User: Here are the two sequences.

Target, protein NATD1 from Braconidae, possibly a single domain: MNTSTLFISHFSRIIIQTRCLFGVHHNPKRQIFYIKLNNNERATLLYKKNDNILDIKSVYVPEEYENRGIARLLAEAAFTYAIKENFNLILTCKYTQRVYEKIKSPELEDRVIGPLNLLKPL

Starting nanobody: QVQLQESGGGLVQAGGSLRLSCAASGNTFRLGSAGWYRQAPGKEREFVAAIAYGGTTLYADSVKGRFTISRDNAKNTVYLQMNSLKPEDTAVYYCASIANGYWGQGTQVTVSS

Predicted starting complex, target first:
Amino acid sequence: MNTSTLFISHFSRIIIQTRCLFGVHHNPKRQIFYIKLNNNERATLLYKKNDNILDIKSVYVPEEYENRGIARLLAEAAFTYAIKENFNLILTCKYTQRVYEKIKSPELEDRVIGPLNLLKPL
Amino acid sequence: QVQLQESGGGLVQAGGSLRLSCAASGNTFRLGSAGWYRQAPGKEREFVAAIAYGGTTLYADSVKGRFTISRDNAKNTVYLQMNSLKPEDTAVYYCASIANGYWGQGTQVTVSS
């Protein structure tokens, strides 16, 4: 069993579990992940990809939909995308930094190379 | 417990070069994404360079073209080659495991004019 197979299995389980609530859509042309909500609203994660580095810029969830795990679903989808495509990660979005700290794995630890303030001061 | 140990600091003339090393130790610890940060007296710690486990690098604008980060995964070690040093590079340089938040103890680099 190789590392890629084990990694995909772990993250596939997480994605399946979280996607059962809402569909996560990916528009790579616009560099967004989004979940469609009621009344033409969306929760969105914006990223910028340069070469093989994916910089997760922000996550937005409408106030009415906060605290329902929606931002977590978006963050996990972006992490899965980076791992599947073998991109490195910059976590400019502070929310995704917190998600990363809670679910860390060797696959993410090998790939997260920023932002500048990710480490705690001494 | 994980330990990161920097070495290679010292006093150097402006325009000179130094090479810093950072060795990670600890049973079963694997360094992962790592980097170098620095702190001059009276200033906040600032990012210098980072390297992913697979070798992709990222540099602060102030050091691009002068500094090169590299790694030897078999030795669990990260390096910072510092060329064309300037007095404003004077600082304590810290190695870090970026993903895990571990810091080394720091090594002093002093660049004289």

Where does the nanobody sit?

Expert: It covers a target surface running from acidic Glu109 and Asp110 through a largely hydrophobic stretch, Val112 to Leu122, with Asn88 nearby. Numbering is sequential along each chain, not an antibody scheme. Every structure and binding effect here, however plausible, is computed rather than measured.

User: Each round edits the current lead, initially this nanobody. What do Tyr53→Pro and Gly54→Gln do in CDR2?

Expert: The pair is favored by the calculation and becomes the current lead. Pro53 still rests against target Asp110 but loses tyrosine's backbone hydrogen bond. Unlike glycine, Gln54 reaches target Asn88 and the Asp110 backbone with hydrogen bonds, while binder Ser33 loses its bonds to target Glu109. Neither edit can take sole credit.

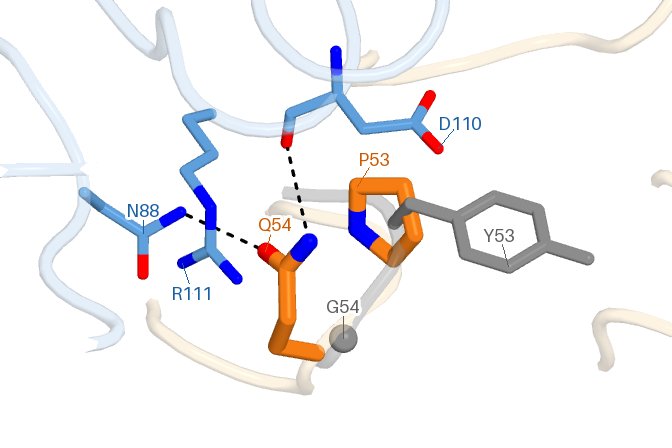
Tyr53→Pro and Gly54→Gln by Asn88 and Asp110, with old side chains gray, new ones orange and target residues blue. Dashes in these pictures mark polar contacts in a single prediction; the text goes by what most predictions agree on, which may be fewer bonds.

User: And Ala99→Tyr in CDR3?

Expert: It is predicted to be damaging and is dropped. Contact with target Glu109 survives, but alanine's backbone hydrogen bonds to target Tyr100 and Lys104 disappear. A new bond from binder Tyr37 apparently cannot offset these and other packing losses.

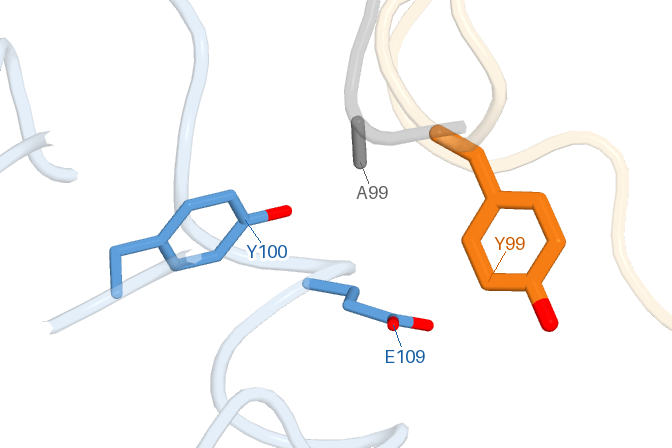
Ala99→Tyr near target Tyr100 and Glu109.

User: What about Asn100→Arg, also in CDR3?

Expert: It is predicted to be tolerated, without gain, so the current lead stays. Both side chains only graze target Glu109, and the added charge forms no salt bridge.

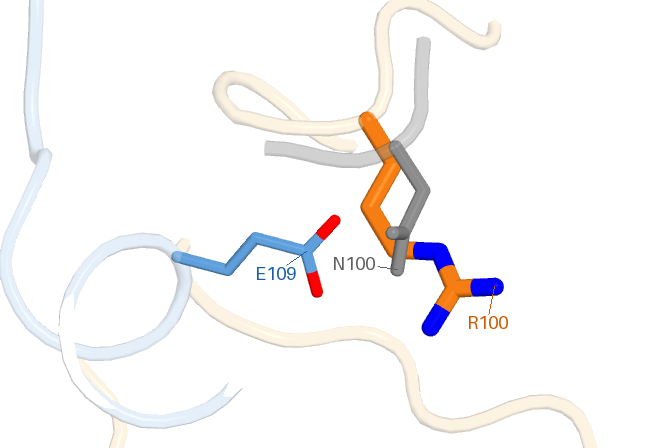
Asn100→Arg near target Glu109.

User: How does Leu58→Phe fare in CDR2?

Expert: The calculation strongly disfavors it, and leucine stays. The ring keeps target Ile90 and adds Ile53, but binder Arg45 loses target Leu122. Its bulk may disturb how the nanobody sits.

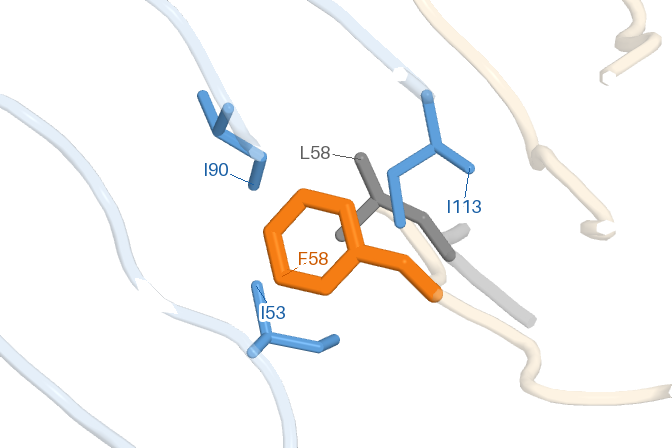
Leu58→Phe among target Ile53, Ile90 and Ile113.

User: And Leu58→Tyr?

Expert: This is disfavored by the calculation and set aside. Tyrosine keeps target Ile90 and binder Trp103 gains packing, but binder Gln54 loses its bond to target Asn88. Aromatic rings seem to fit poorly here.

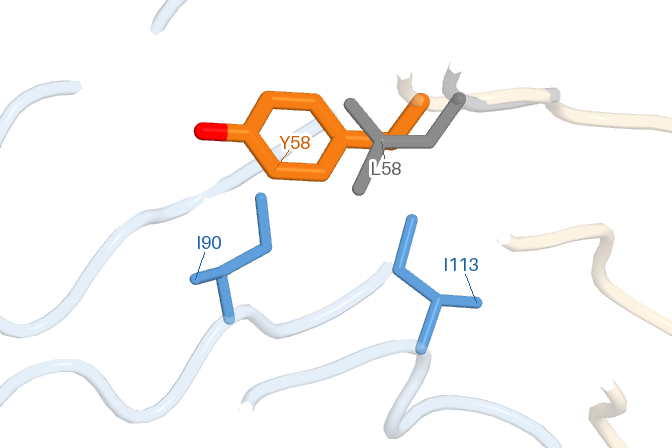
Leu58→Tyr near target Ile90 and Ile113.

User: What does Gly32→Lys do in CDR1?

Expert: The prediction is essentially neutral, and glycine stays. Lysine forms salt bridges with target Glu109 and Asp110, but binder Ser33 loses its bond to the Asp110 backbone and binder Ala96 leaves target Leu119. Gains and losses may cancel.

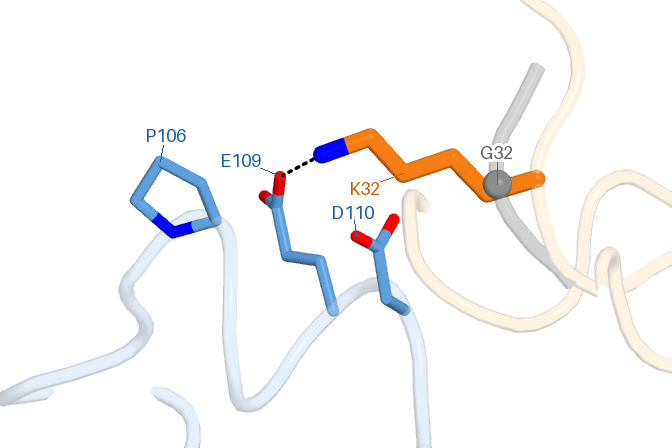
Gly32→Lys by target Glu109 and Asp110.

User: And its neighbor, Ser33→Val?

Expert: Predicted to be advantageous, it joins the current lead. Serine bonded to the backbone of target Asp110 and Val112 and touched Ile113; valine, lacking a hydroxyl, simply packs against Asp110. The nanobody shifts: framework Tyr37 and Trp103 meet target Pro121, and Tyr37 trades packing on target Leu116 and Leu119 for a bond to the Leu119 backbone. The benefit may come from this new seating.

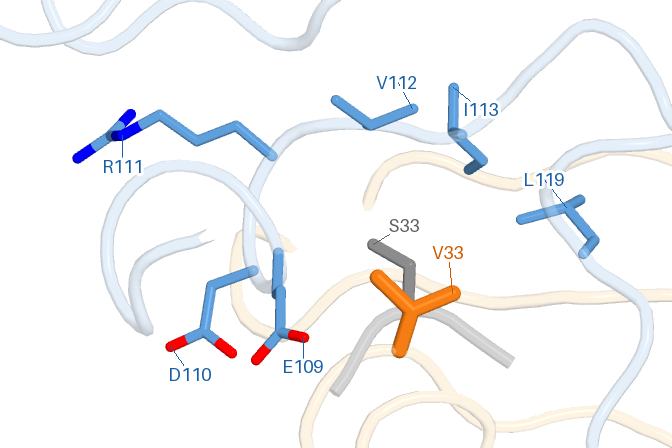
Ser33→Val beside target Asp110, Val112 and Ile113.

User: What happens with Ala96→Met in CDR3?

Expert: It is predicted to be severely damaging and is discarded. Alanine sits against target Pro121, whereas methionine only brushes Leu119 and Lys120. Binder Tyr37 loses Pro121 too, suggesting that the longer chain crowds this spot.

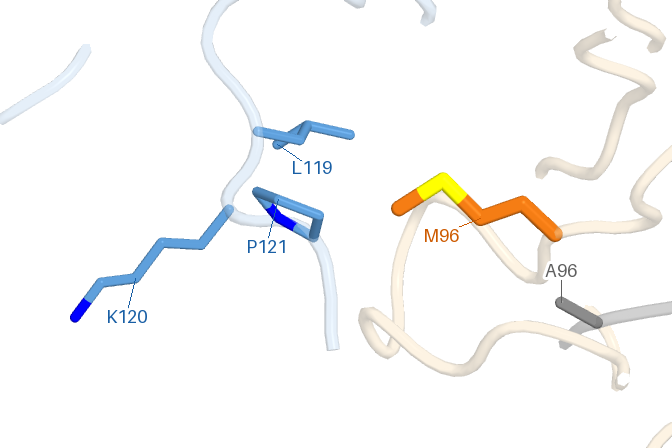
Ala96→Met near target Leu119, Lys120 and Pro121.

User: And Arg30→Ser in CDR1?

Expert: The calculation strongly disfavors this, so arginine remains. Its salt bridge with target Asp110 is beyond a short, neutral serine, and the variant has no reliably predicted placement. Pairing that charge probably helps anchor the nanobody.

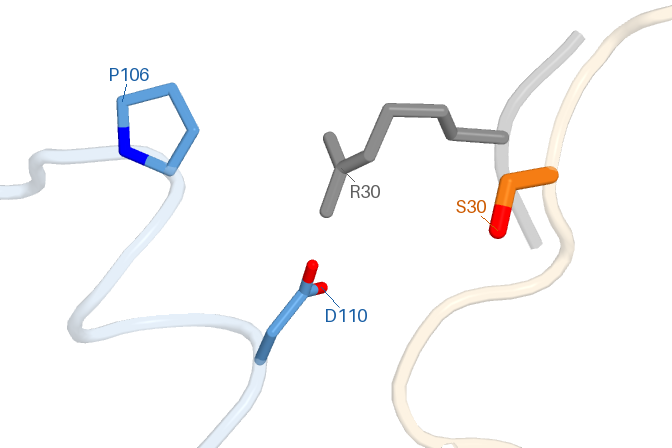
Arg30→Ser near target Pro106 and Asp110.

User: How about Leu58→Asn?

Expert: This edit is favored by the calculation and carried forward. In the current pose leucine lies against target Ile113, and asparagine instead hydrogen-bonds to its backbone. Even a hydrophobic residue offers polar main-chain atoms, which a compact amide can use.

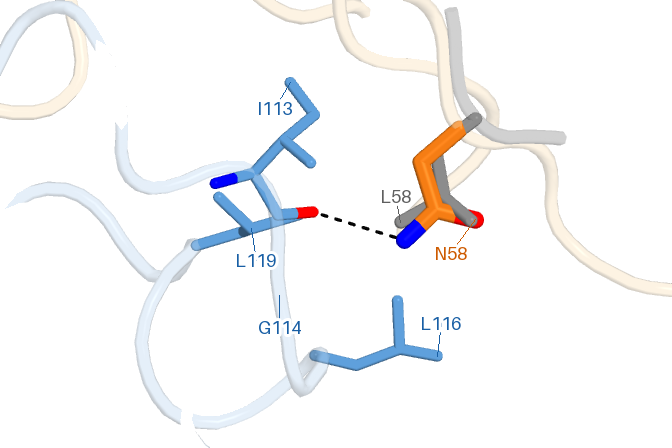
Leu58→Asn beside target Ile113 and Gly114.

User: What if the next round applies Gln54→Gly?

Expert: The reversal is predicted to be highly damaging, and glutamine stays. Glycine loses the hydrogen bond to target Asn88 and makes no lasting contact. This isolates Gln54's value in the current lead, though not Pro53's.

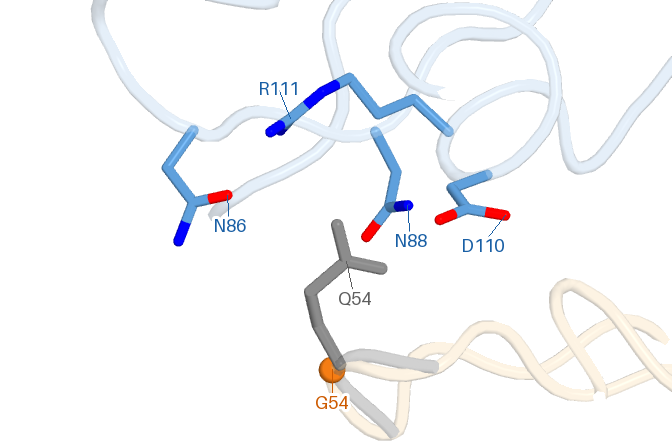
Gln54→Gly near target Asn88 and Asp110.

User: How does Ala99→Tyr do on this lead?

Expert: Here it is predicted to be tolerated, but brings no gain and is not kept. Tyrosine retains target Glu109 and adds packing and a backbone bond with Val112. Alanine no longer has its earlier hydrogen bonds to lose, which may explain the milder result.

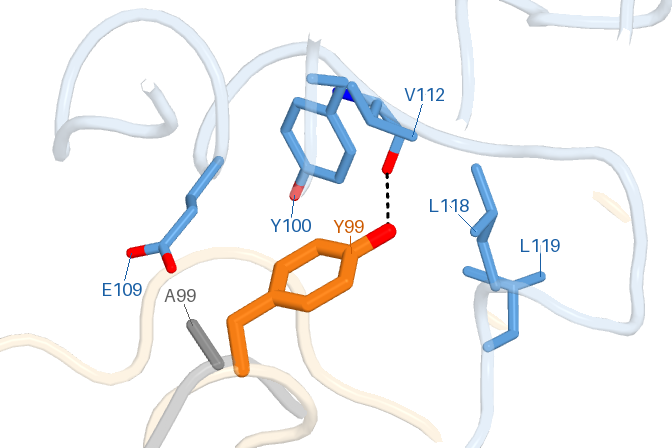
Ala99→Tyr by target Glu109 and Val112.

User: And Ala96→Pro?

Expert: The calculation disfavors it heavily, so alanine stays. Proline still touches target Pro121, but binder Ala99 loses target Glu109. Proline's constrained backbone may distort the base of CDR3.

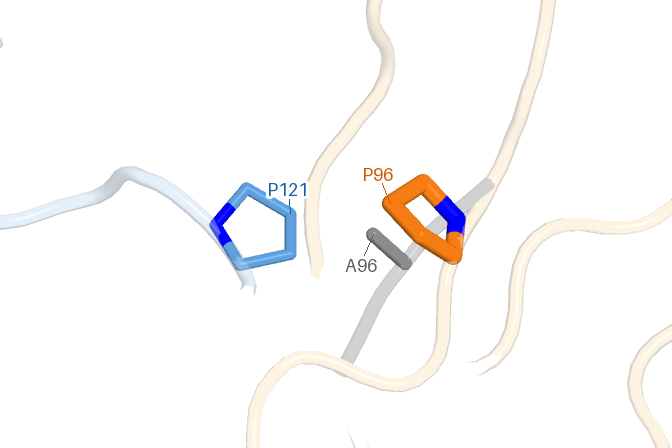
Ala96→Pro beside target Pro121.

User: What does Gly32→Lys do now?

Expert: It is predicted to be very damaging and is left out. Where glycine skims target Asp110, lysine now pairs only with Glu109, and binder Arg30 loses its Asp110 bridge. The new pairing seems a poor substitute.

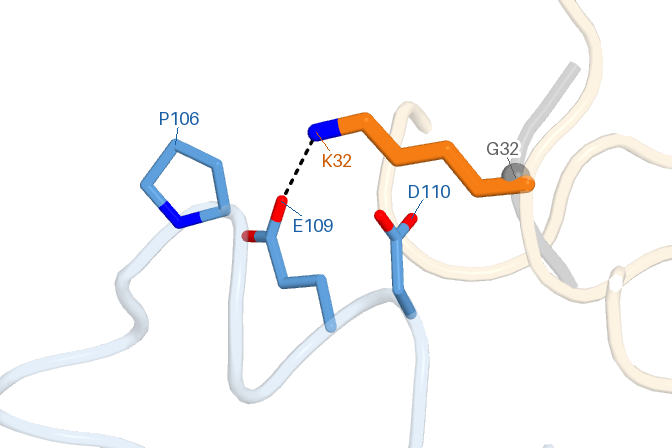
Gly32→Lys near target Glu109 and Asp110.

User: And Asn58→Phe?

Expert: It is strongly disfavored by the calculation, and asparagine remains. The ring cannot reproduce the amide's bond to the target Ile113 backbone, and no dependable pose emerges, consistent with the earlier aromatic trouble here.

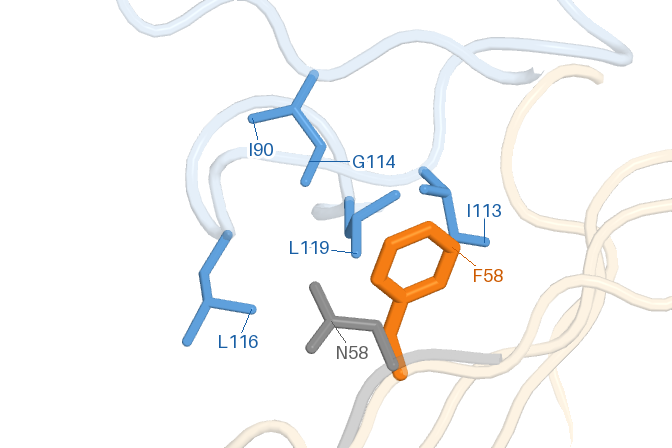
Asn58→Phe, laid onto the earlier design's pose, near target Ile113.

User: What about Asn58→Ala with Ile98→Met in CDR3?

Expert: Together they are predicted to be damaging, and neither is kept. Ala58 loses the bond to target Ile113, hardly reaching it. Met98 keeps target Leu119 and Pro121 and adds Lys120, while binder Ala99 loses target Glu109. The missing bond is a plausible cause, but the edits are not separated.

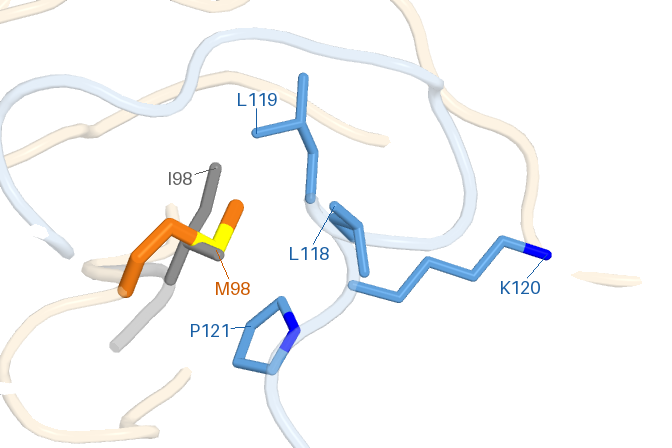
Ile98→Met by target Leu119, Lys120 and Pro121.

User: How does Asn100→Arg fare on this lead?

Expert: The calculation favors it, and it enters the current lead. Asparagine has no stable contact, whereas arginine forms a salt bridge with target Asp110 as binder Arg30 gives up its own. The pose shift since the earlier attempt may bring Asp110 within reach, though the contacts don't show why this partner is preferable.

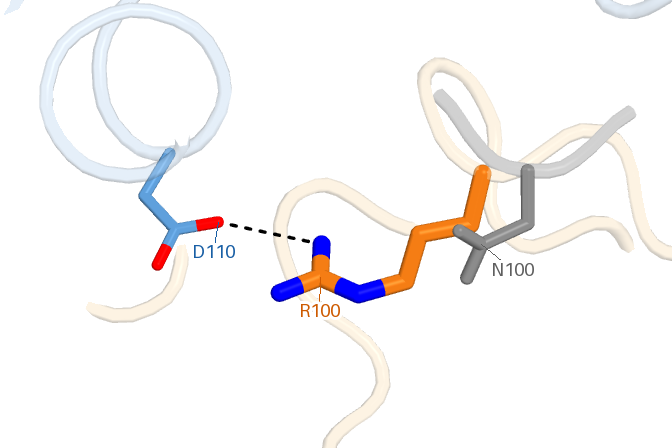
Asn100→Arg beside target Asp110.

User: And Thr28→Ile in CDR1 with Ala99→Tyr?

Expert: The combination is disfavored by the calculation and dropped. Neither residue at binder position 28 holds a target contact. Tyr99 again adds target Val112, but binder Ala96 and Ile98 both lose target Pro121.

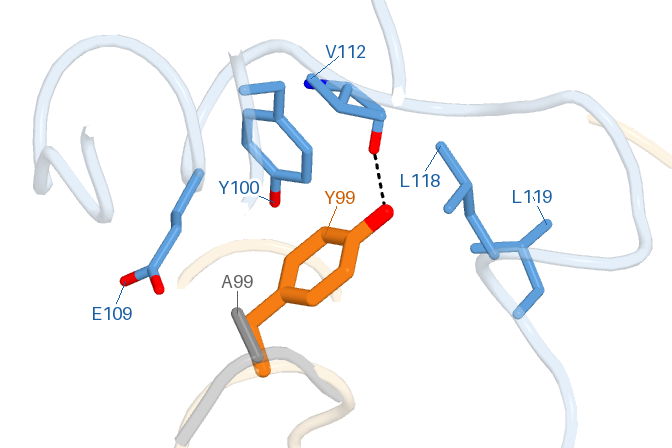
Ala99→Tyr near target Glu109 and Val112.

User: What about Thr28→Ile alone?

Expert: By itself it is predicted to be damaging, so threonine stays. Neither side chain engages the target, leaving the result unexplained by contacts. Tyr99 therefore need not be the sole cause of the previous round's decline.

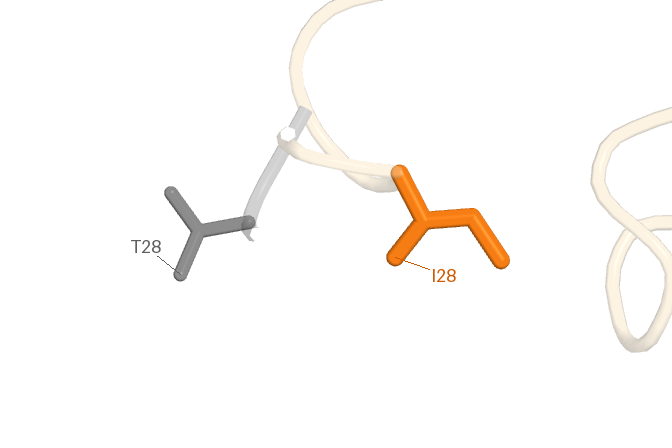
Thr28→Ile, with the old binder laid onto the new pose and no target residue close enough to draw.

User: Which design comes out best overall?

Expert: The current lead, carrying Ser33→Val, Tyr53→Pro, Gly54→Gln, Leu58→Asn and Asn100→Arg. The calculation favors it by a wide margin over the start and models its interface confidently.

Its sequence: QVQLQESGGGLVQAGGSLRLSCAASGNTFRLGVAGWYRQAPGKEREFVAAIAPQGTTNYADSVKGRFTISRDNAKNTVYLQMNSLKPEDTAVYYCASIARGYWGQGTQVTVSS

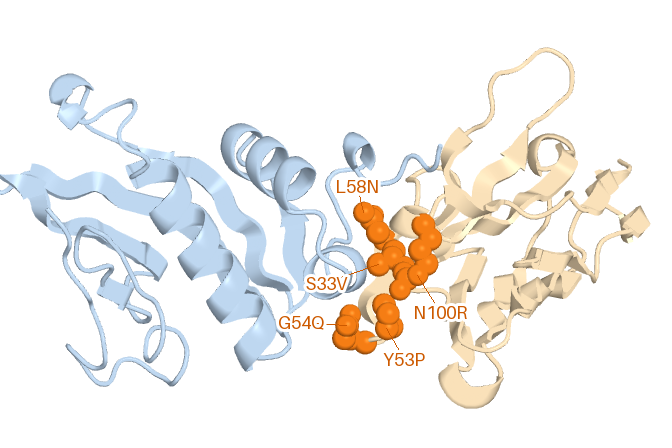
The final complex, target pale blue and binder pale orange, with side chains that differ from the start as orange spheres.

User: So what does this target want from a binder?

Expert: The predictions favor an arginine paired with target Asp110, supplied by binder position 100 in the best design, with Val33 and Pro53 packed alongside. They favor polar CDR2 side chains: Gln54 and Thr56 bonding to target Asn88, and Asn58 to the Ile113 backbone. Target Leu116, Leu119 and Pro121 take nonpolar cover from the binder's Tyr37, Phe47, Ala96, Ile98 and Trp103.

On the binder, the predictions advise against aromatics at 58, methionine or proline at 96, glycine at 54, isoleucine at 28 and leaving target Asp110 without a charged partner. Lysine at 32 and tyrosine at 99 are neutral at best, even when they add contacts.